The binder covers a patch on an Rrf2 family transcriptional regulator from Lachnospiraceae, where a lysine-rich helical face with an exposed tyrosine adjoins a short strand and a loop of small residues.

Target sequence: MITNETDYAIRIIRALEDGQVHSVKVLCEEENIPLKFAYKILGKLRDAGIVSSTSGVHGGSRLIGDLRQFTLLDLMGILENRSELRKCLTPGYRCDWKDKKNCSCQVQEGLLKIQKKIDRELSRYTIYDLLHGNPDLKE

Starting binder, an 89-residue minibinder: GNYYDDISKDFAIRALKVLYKHDKNDVEVVPLDNYFVVFAYAADKDKKLKALRKAGLSEEEVEKVRKQFEEDGYFWYQLTEEELEEVLQ

Folding the sequences together gives this model.
């Protein structure tokens, strides 16, 4: 559920939290993140408007997004990491057995209820809350 | 160490053109604000190294690519949009 990519992304965001430009190479060395994974994550964060990453003498990456405005679930979505307990819970999934039998899967229905609870919990915490230990008091 | 610092832009573009033509599905492009980071992975590295030689890269240049494949699993470089278009043509 929480992947190495999500963990690396949280480390990157923490390192950029001061809003200053950081060399990607230096950040990777200090945070022990493989350079390839860092650039892939930065690309996804840049596409989502969370970071800016430029080349040049004064180039590097910096945080431009507001960490109080997106949640752990949002971050997982930006990284295209799945929160689903099983593949069959993915939107648009077609179960060959179910389609062939033209019936519902009772296990799938139960897992959907659990999945909704998981997604609700992942949505309760902003990235700011995770970094600073101040969980948002939501239902 | 990090021997990526010893790679000239002309060499990187020539190498990436060959690697992309050899297996475009084993090349990944990460767009950033004003540049692109290109990763050419090491699948079938012996064939890729042969393709580099056939395309006229020197044995020294091919050895630099071979070392990166072994150490990192890929050859990579940062490119402008124009340089990327040259690689992908």
């Amino acid at each position: 559920m929480i992947t190495n990519e999500t963990d690396y992304a949280i480390r990157i965001i923490r390192a950029l939290e001061d809003g200053q430009v950081h060399s990607v190479k230096v950040l990777c060395e200090e945070e022990n993140i493989p350079l390839k994974f860092a650039y892939k994550i930065l690309g996804k964060l840049r596409d989502a408007g969370i970071v800016s990453s430029t080349s040049g003498v004064h180039g590097g990456s910096r945080l431009i997004g507001d960490l109080r405005q997106f949640t752990l679930l949002d971050l997982m979505g930006i990284l295209e990491n799945r929160s689903e307990l099983r593949k069959c819970l993915t939107p648009g999934y077609r179960c060959d057995w179910k389609d062939k039998k033209n019936c519902s899967c009772q296990v799938q229905e139960g897992l959907l209820k659990i999945q909704k609870k998981i997604d609700r919990e992942l949505s309760r915490y902003t990235i700011y809350d995770l970094l600073h230990g101040n969980p948002d008091l939501k239902e | 160490g990090n021997y990526y610092d010893d790679i000239s832009k002309d060499f990187a573009i020539r190498a990436l053109k060959v690697l992309y033509k050899h297996d475009k599905n084993d090349v990944e492009v990460v767009p950033l604000d004003n540049y692109f980071v290109v990763f050419a992975y090491a699948a079938d590295k012996d064939k890729k190294l042969k393709a580099l030689r056939k395309a006229g890269l020197s044995e020294e240049e091919v050895e630099k690519v071979r070392k990166q494949f072994e150490e990192d699993g890929y050859f990579w470089y940062q490119l402008t949009e124009e340089e990327l278009e040259e690689v992908l043509q």

All structures and outcomes here are model predictions, and experiments might show something different.

Initially, the binder's sheet lies across target Leu35, Lys36, Tyr39 and Lys40, while its loop from Leu32 to Tyr35 reaches target Arg46 and Ser52 through Ser55. Each design makes substitutions in the incumbent, the best binder so far, and is compared with it.

Is predicted binding stronger or weaker with L32N, D33Q, Y35N and W76V? Far weaker, with no reliable placement on the target. Binder Leu32, Tyr35 and Trp76 all give up nonpolar surface, and Gln33 lacks the charge that paired with target Arg46. Any of these could matter.

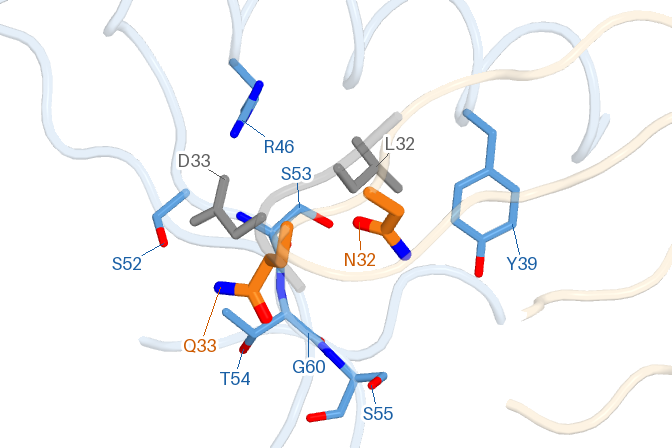
D33Q and L32N near target Tyr39, Arg46 and Ser53, with old side chains gray, new ones orange and target residues blue. Here and below, any dashes link polar atoms that lie close in one sampled model; the text counts only contacts that most of the models share.

Suppose your budget covers only predicted improvements: does E28D, D33S, Y35F and Y41I together qualify? It doesn't; binding falls steeply and the docking becomes uncertain. Shortening binder Glu28 and neutralizing Asp33 may compromise their salt bridges to target Lys40 and Arg46, but no substitution can be singled out.

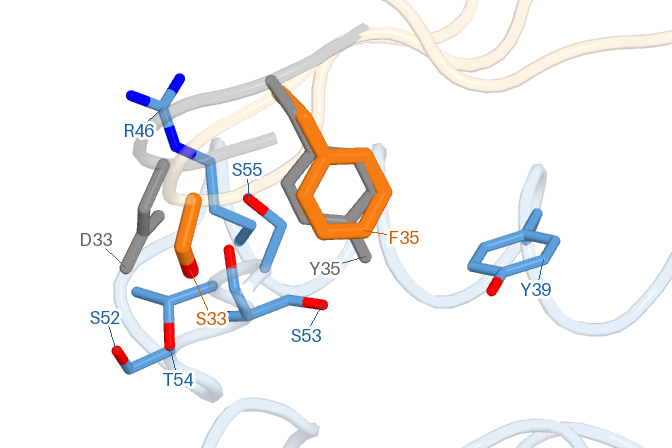
D33S and Y35F near target Arg46 and Ser52 through Ser55.

How does D33G alone look for predicted binding? Very poor, with no dependable pose. Binder Asp33 pairs with target Arg46 and hydrogen-bonds to Ser52 and Ser53. Glycine removes the side chain and may loosen this version of the loop.

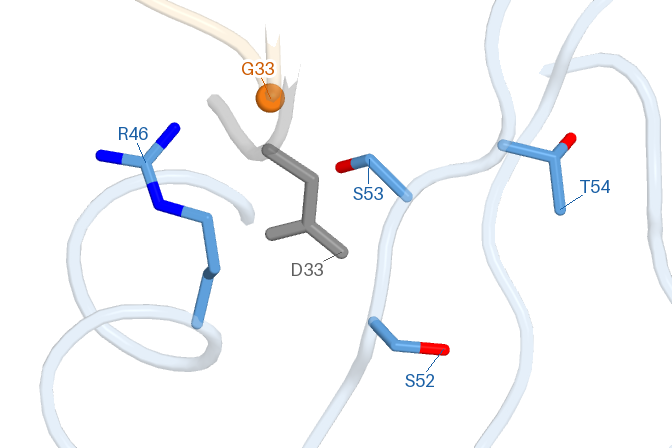
D33G beside target Arg46, Ser52, Ser53 and Thr54.

If the incumbent acquires S8D, Y35K, F39I and Y41H, which way should binding move? Sharply downward, and the model cannot settle on a placement. Binder Ser8 has no lasting contact, but the other substitutions replace rings lying against target Thr54, Ser55, Lys36 and Tyr39. Lost aromatic packing is a plausible cause.

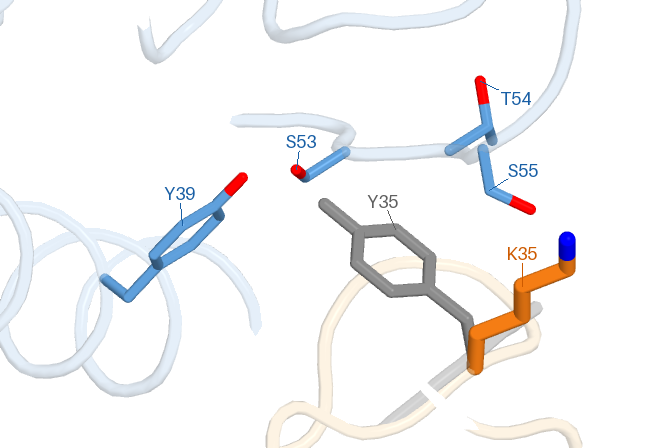
Y35K near target Tyr39 and Ser53 through Ser55.

Which word fits predicted binding with Y35F, stronger or weaker? Stronger, and this becomes the incumbent. Binder Tyr35 hydrogen-bonded to target Ser53; phenylalanine packs against it instead, still touching Thr54 and Ser55. Binder Gln78 now reaches target Ser55 and Gly56, while Asp33 loses its salt bridge to target Arg46. The ring apparently matters more than the hydroxyl.

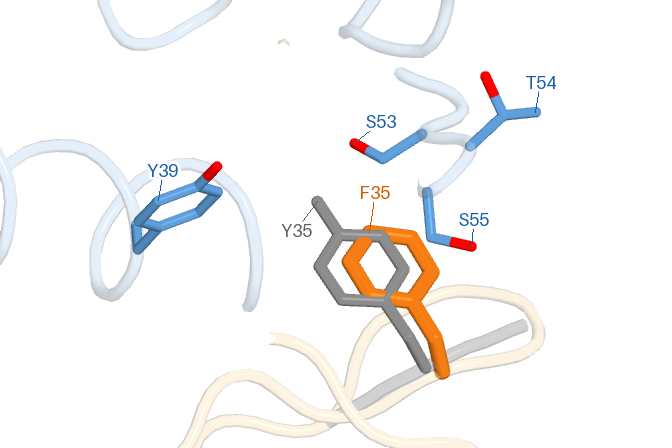
Y35F against target Ser53, Thr54 and Ser55.

With Phe35 in the binder, does D33G earn a place in the budget? No; predicted binding plunges, leaving no trustworthy pose. Even without its salt bridge, binder Asp33 rests against target Arg46 and hydrogen-bonds to Ser52 and Ser53, support this loop still seems to need.

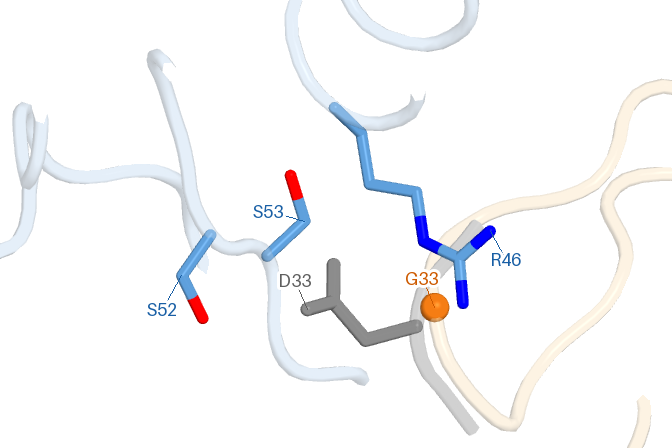
D33G near target Arg46, Ser52 and Ser53.

What is the outlook for L32Q? Poor; modelled binding deteriorates. Binder Leu32 nestles among target Tyr39, Leu42 and Ser53. Glutamine keeps Tyr39 and hydrogen-bonds to its backbone, but leaves the other two. New polar contacts, including salt bridges elsewhere, apparently fail to repay the lost packing.

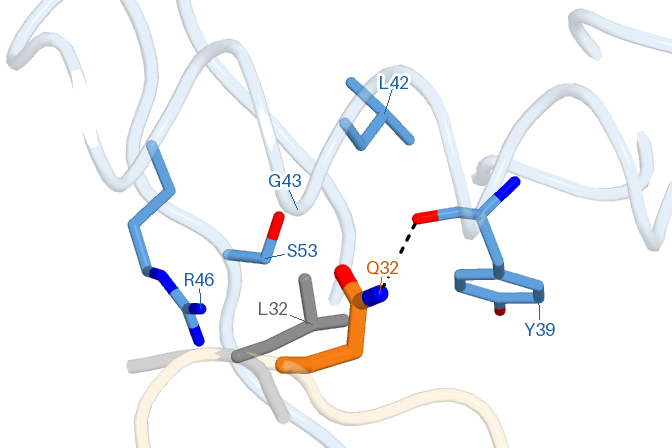
L32Q among target Tyr39, Leu42, Arg46 and Ser53.

Imagine adding N2E: where does predicted binding go? Essentially nowhere, so the incumbent stays. Binder Asn2 only grazes the target, whereas glutamate hydrogen-bonds to target Ser23, Val24, Tyr39 and Gly56. These added contacts do not explain the flat result.

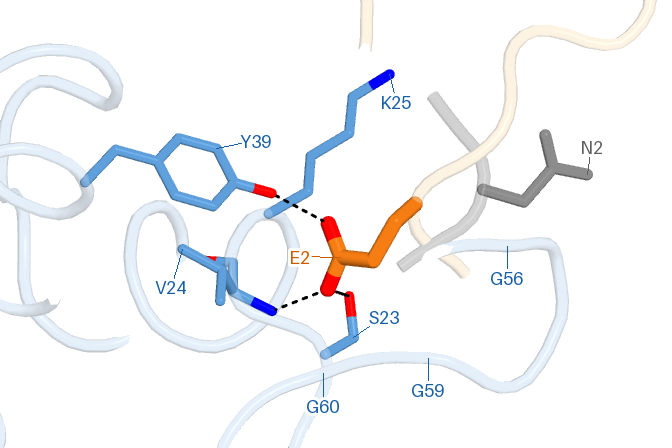
N2E near target Ser23, Val24, Tyr39 and Gly56.

Should L32P bind more strongly or more weakly? Far more weakly in the model, which finds no convincing arrangement. Proline cannot match binder Leu32's reach toward target Tyr39 and Leu42, and its constrained backbone may distort the loop.

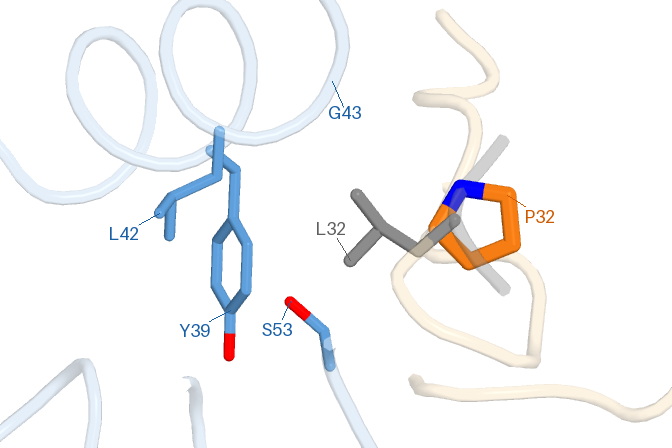
L32P near target Tyr39, Leu42 and Ser53.

Is the combination N2P, Y3H, L32F and Y74L worth funding? No; predicted binding drops heavily and its geometry is unresolved. Binder Tyr3 and Tyr74 had leaned on target Lys25 and Lys36, and phenylalanine may crowd Leu32's niche. The individual effects are inseparable.

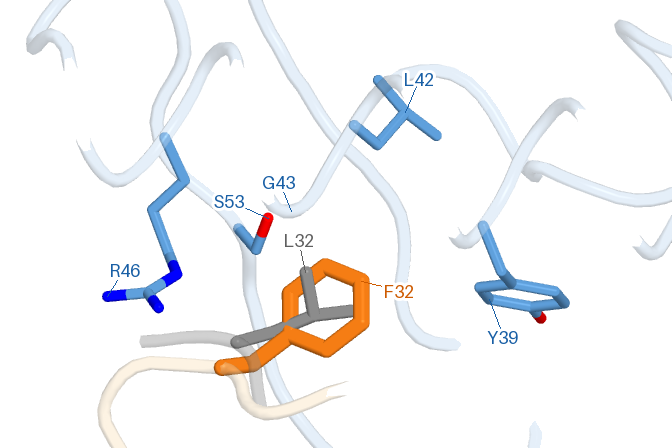
L32F near target Tyr39, Leu42 and Arg46.

How does V30H fare in the prediction? Very poorly, without a credible docking. Binder Val30 sits against target Tyr39 and Lys40, where a larger, polar ring probably fits badly.

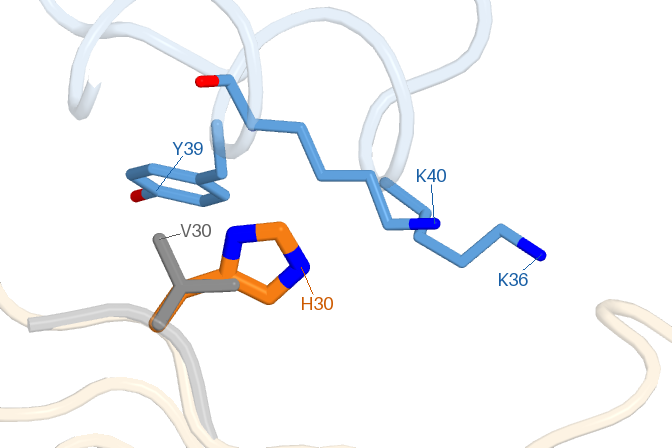
V30H near target Lys36, Tyr39 and Lys40.

Were the incumbent to take on N2K, Y3L, D33Y and F39M, which direction would binding move? Far downward, the model predicts, with placement uncertain. Tyrosine puts bulk where binder Asp33 bonded to target Ser52 and Ser53, and methionine replaces a ring against target Lys36 and Tyr39. Either might contribute, as might the other substitutions.

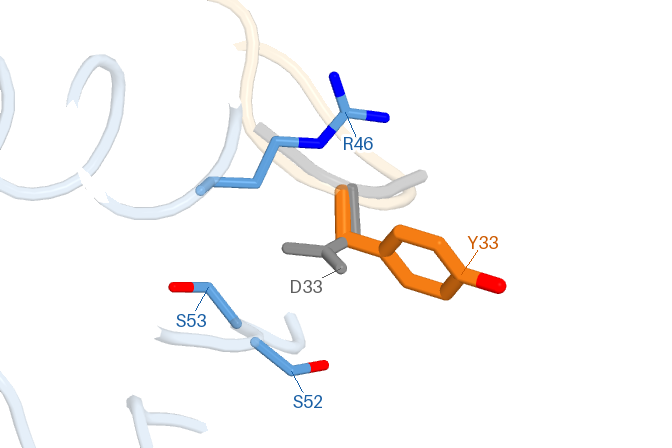
D33Y near target Arg46, Ser52 and Ser53.

Stronger or weaker: what is predicted for L32Q, D33G, Y41E and Q78E together? Stronger, and all four carry forward. Binder Gln32 hydrogen-bonds to target Tyr39's backbone, while Gly33 merely brushes Arg46. Binder Glu41 replaces packing against target Lys36 with a salt bridge, and Glu78 keeps glutamine's contacts. Binder Glu28 also pairs with target Lys36, and Asp72 with target Lys25.

L32Q and D33G each hurt alone, so context matters. Better charge matching may reduce reliance on the loop, though no design isolates the cause.

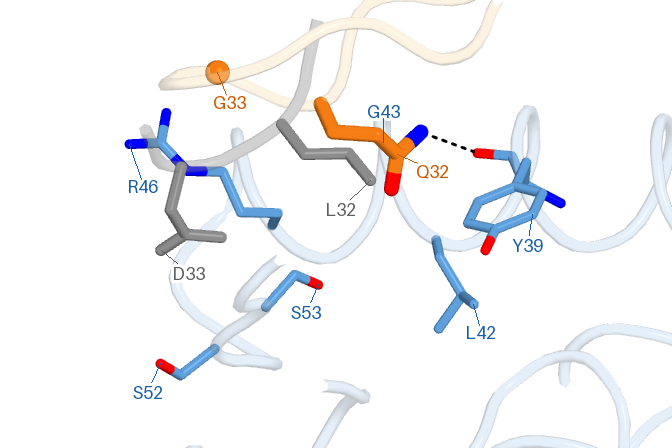
L32Q and D33G near target Tyr39, Leu42, Arg46 and Ser53.

Does a design with V30L, E41T, D72L and E78D make the budget? It doesn't; predicted binding falls a long way. Binder positions 41 and 72 lose their salt bridges to target Lys36 and Lys25, while Leu30 and the shorter Asp78 both lose touch with target Tyr39. The damage may be shared.

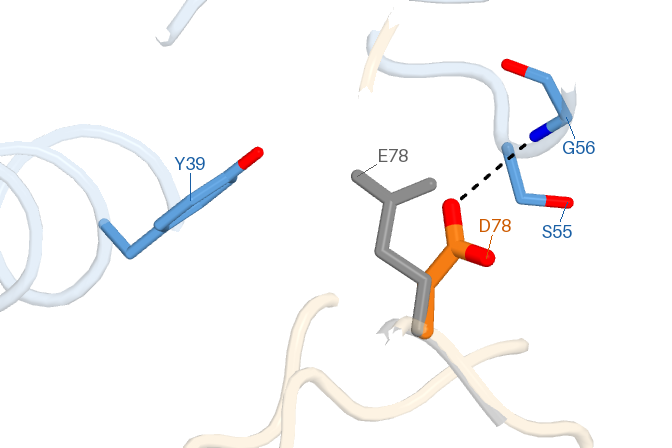
E78D near target Tyr39, Ser55 and Gly56.

How does D72Y look? Promising: predicted binding improves, giving a new incumbent. Binder position 72 trades its salt bridge with target Lys25 for packing against Leu35, which binder Phe39 no longer touches. Covering that leucine with a ring seems to outweigh both the lost charge pair and binder Glu71's new proximity to the like-charged target Glu29.

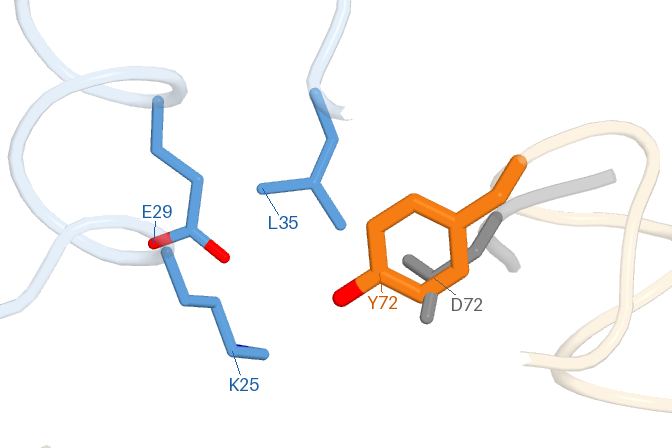
D72Y near target Lys25, Glu29 and Leu35.

If G33S is added, which way is binding expected to shift? Downward, so glycine stays. Serine at binder position 33 presses against target Arg46 and hydrogen-bonds to Ser53's backbone, where glycine hardly touched anything. The contacts don't explain the decline; perhaps the remodelled loop prefers glycine's flexibility.

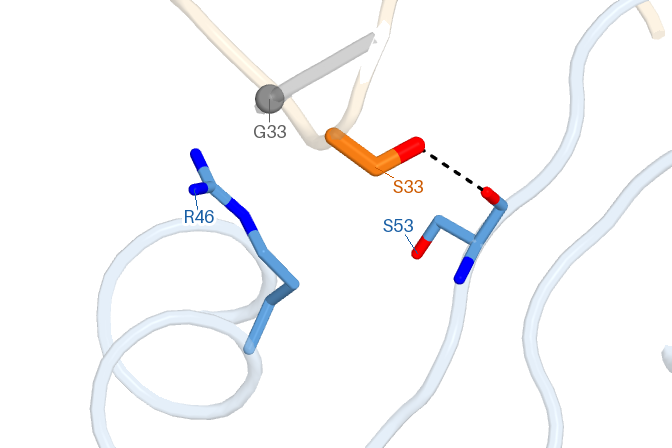
G33S beside target Arg46 and Ser53.

Does D5E make predicted binding stronger or weaker? Neither; it is about equal, and the incumbent stands. Binder Asp5 skims target Lys25 and glutamate skims Val57, so neither seems to contribute much.

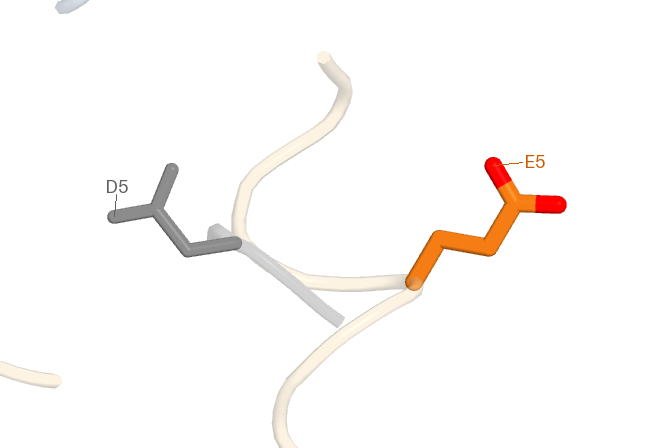
D5E, with no target residue near enough to be drawn.

Would you spend the budget on E78G? Better not; predicted binding goes down. Binder Glu78 hydrogen-bonds to target Tyr39 and the Gly56 backbone and lies against Ser55. Glycine keeps none of this, suggesting the long polar side chain does useful work.

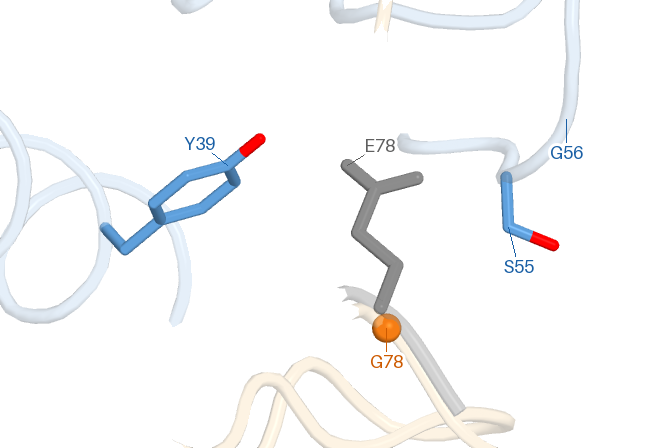
E78G near target Tyr39, Ser55 and Gly56.

What are the prospects for V30H in the current incumbent? Very poor; modelled binding deteriorates sharply. Histidine touches target Lys36 in place of valine's partners, Tyr39 and Lys40, and binder Glu28 loses its salt bridge to target Lys40. Again, compact valine appears the better fit.

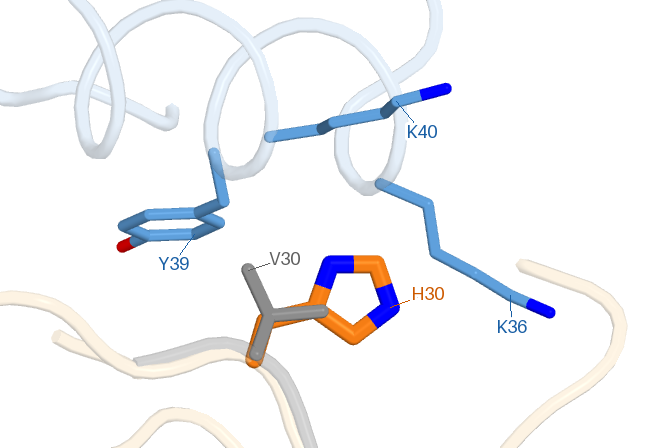
V30H among target Lys36, Tyr39 and Lys40.

The best design overall carries L32Q, D33G, Y35F, Y41E, D72Y and Q78E. It is predicted to bind far better than the start, with a confidently modelled interface.

Final binder: GNYYDDISKDFAIRALKVLYKHDKNDVEVVPQGNFFVVFAEAADKDKKLKALRKAGLSEEEVEKVRKQFEEYGYFWYELTEEELEEVLQ

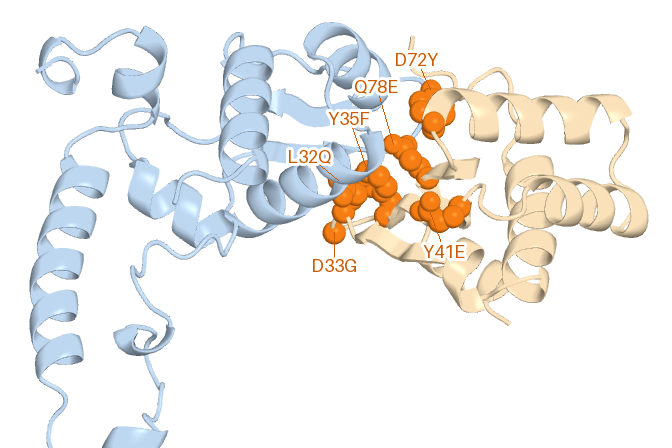
The final complex, with the target pale blue, the binder pale orange and side chains that differ from the start as orange spheres.

The predictions favor a binder that surrounds target Tyr39, with compact valine at binder position 30 and a long polar side chain at 78 that also reaches target Gly56. Binder Val37, Phe39, Tyr74 and Trp76 add packing along the target helix, though none is tested alone. Phenylalanine is favored at binder position 35, against target Ser53 through Ser55, and tyrosine at 72, against target Leu35. Glutamates at binder positions 28 and 41 complement target Lys36, with Glu28 also meeting Lys40.

Binder positions 32 and 33 depend on context: leucine and aspartate are favored in the earlier designs, while glutamine and glycine succeed together alongside Glu41 and Glu78. The predictions argue against histidine at 30, proline at 32, glycine at 78 and, in the later loop, serine at 33. The substitutions tried singly at binder positions 2 and 5 offer little, and extra contacts alone are no promise of better predicted binding.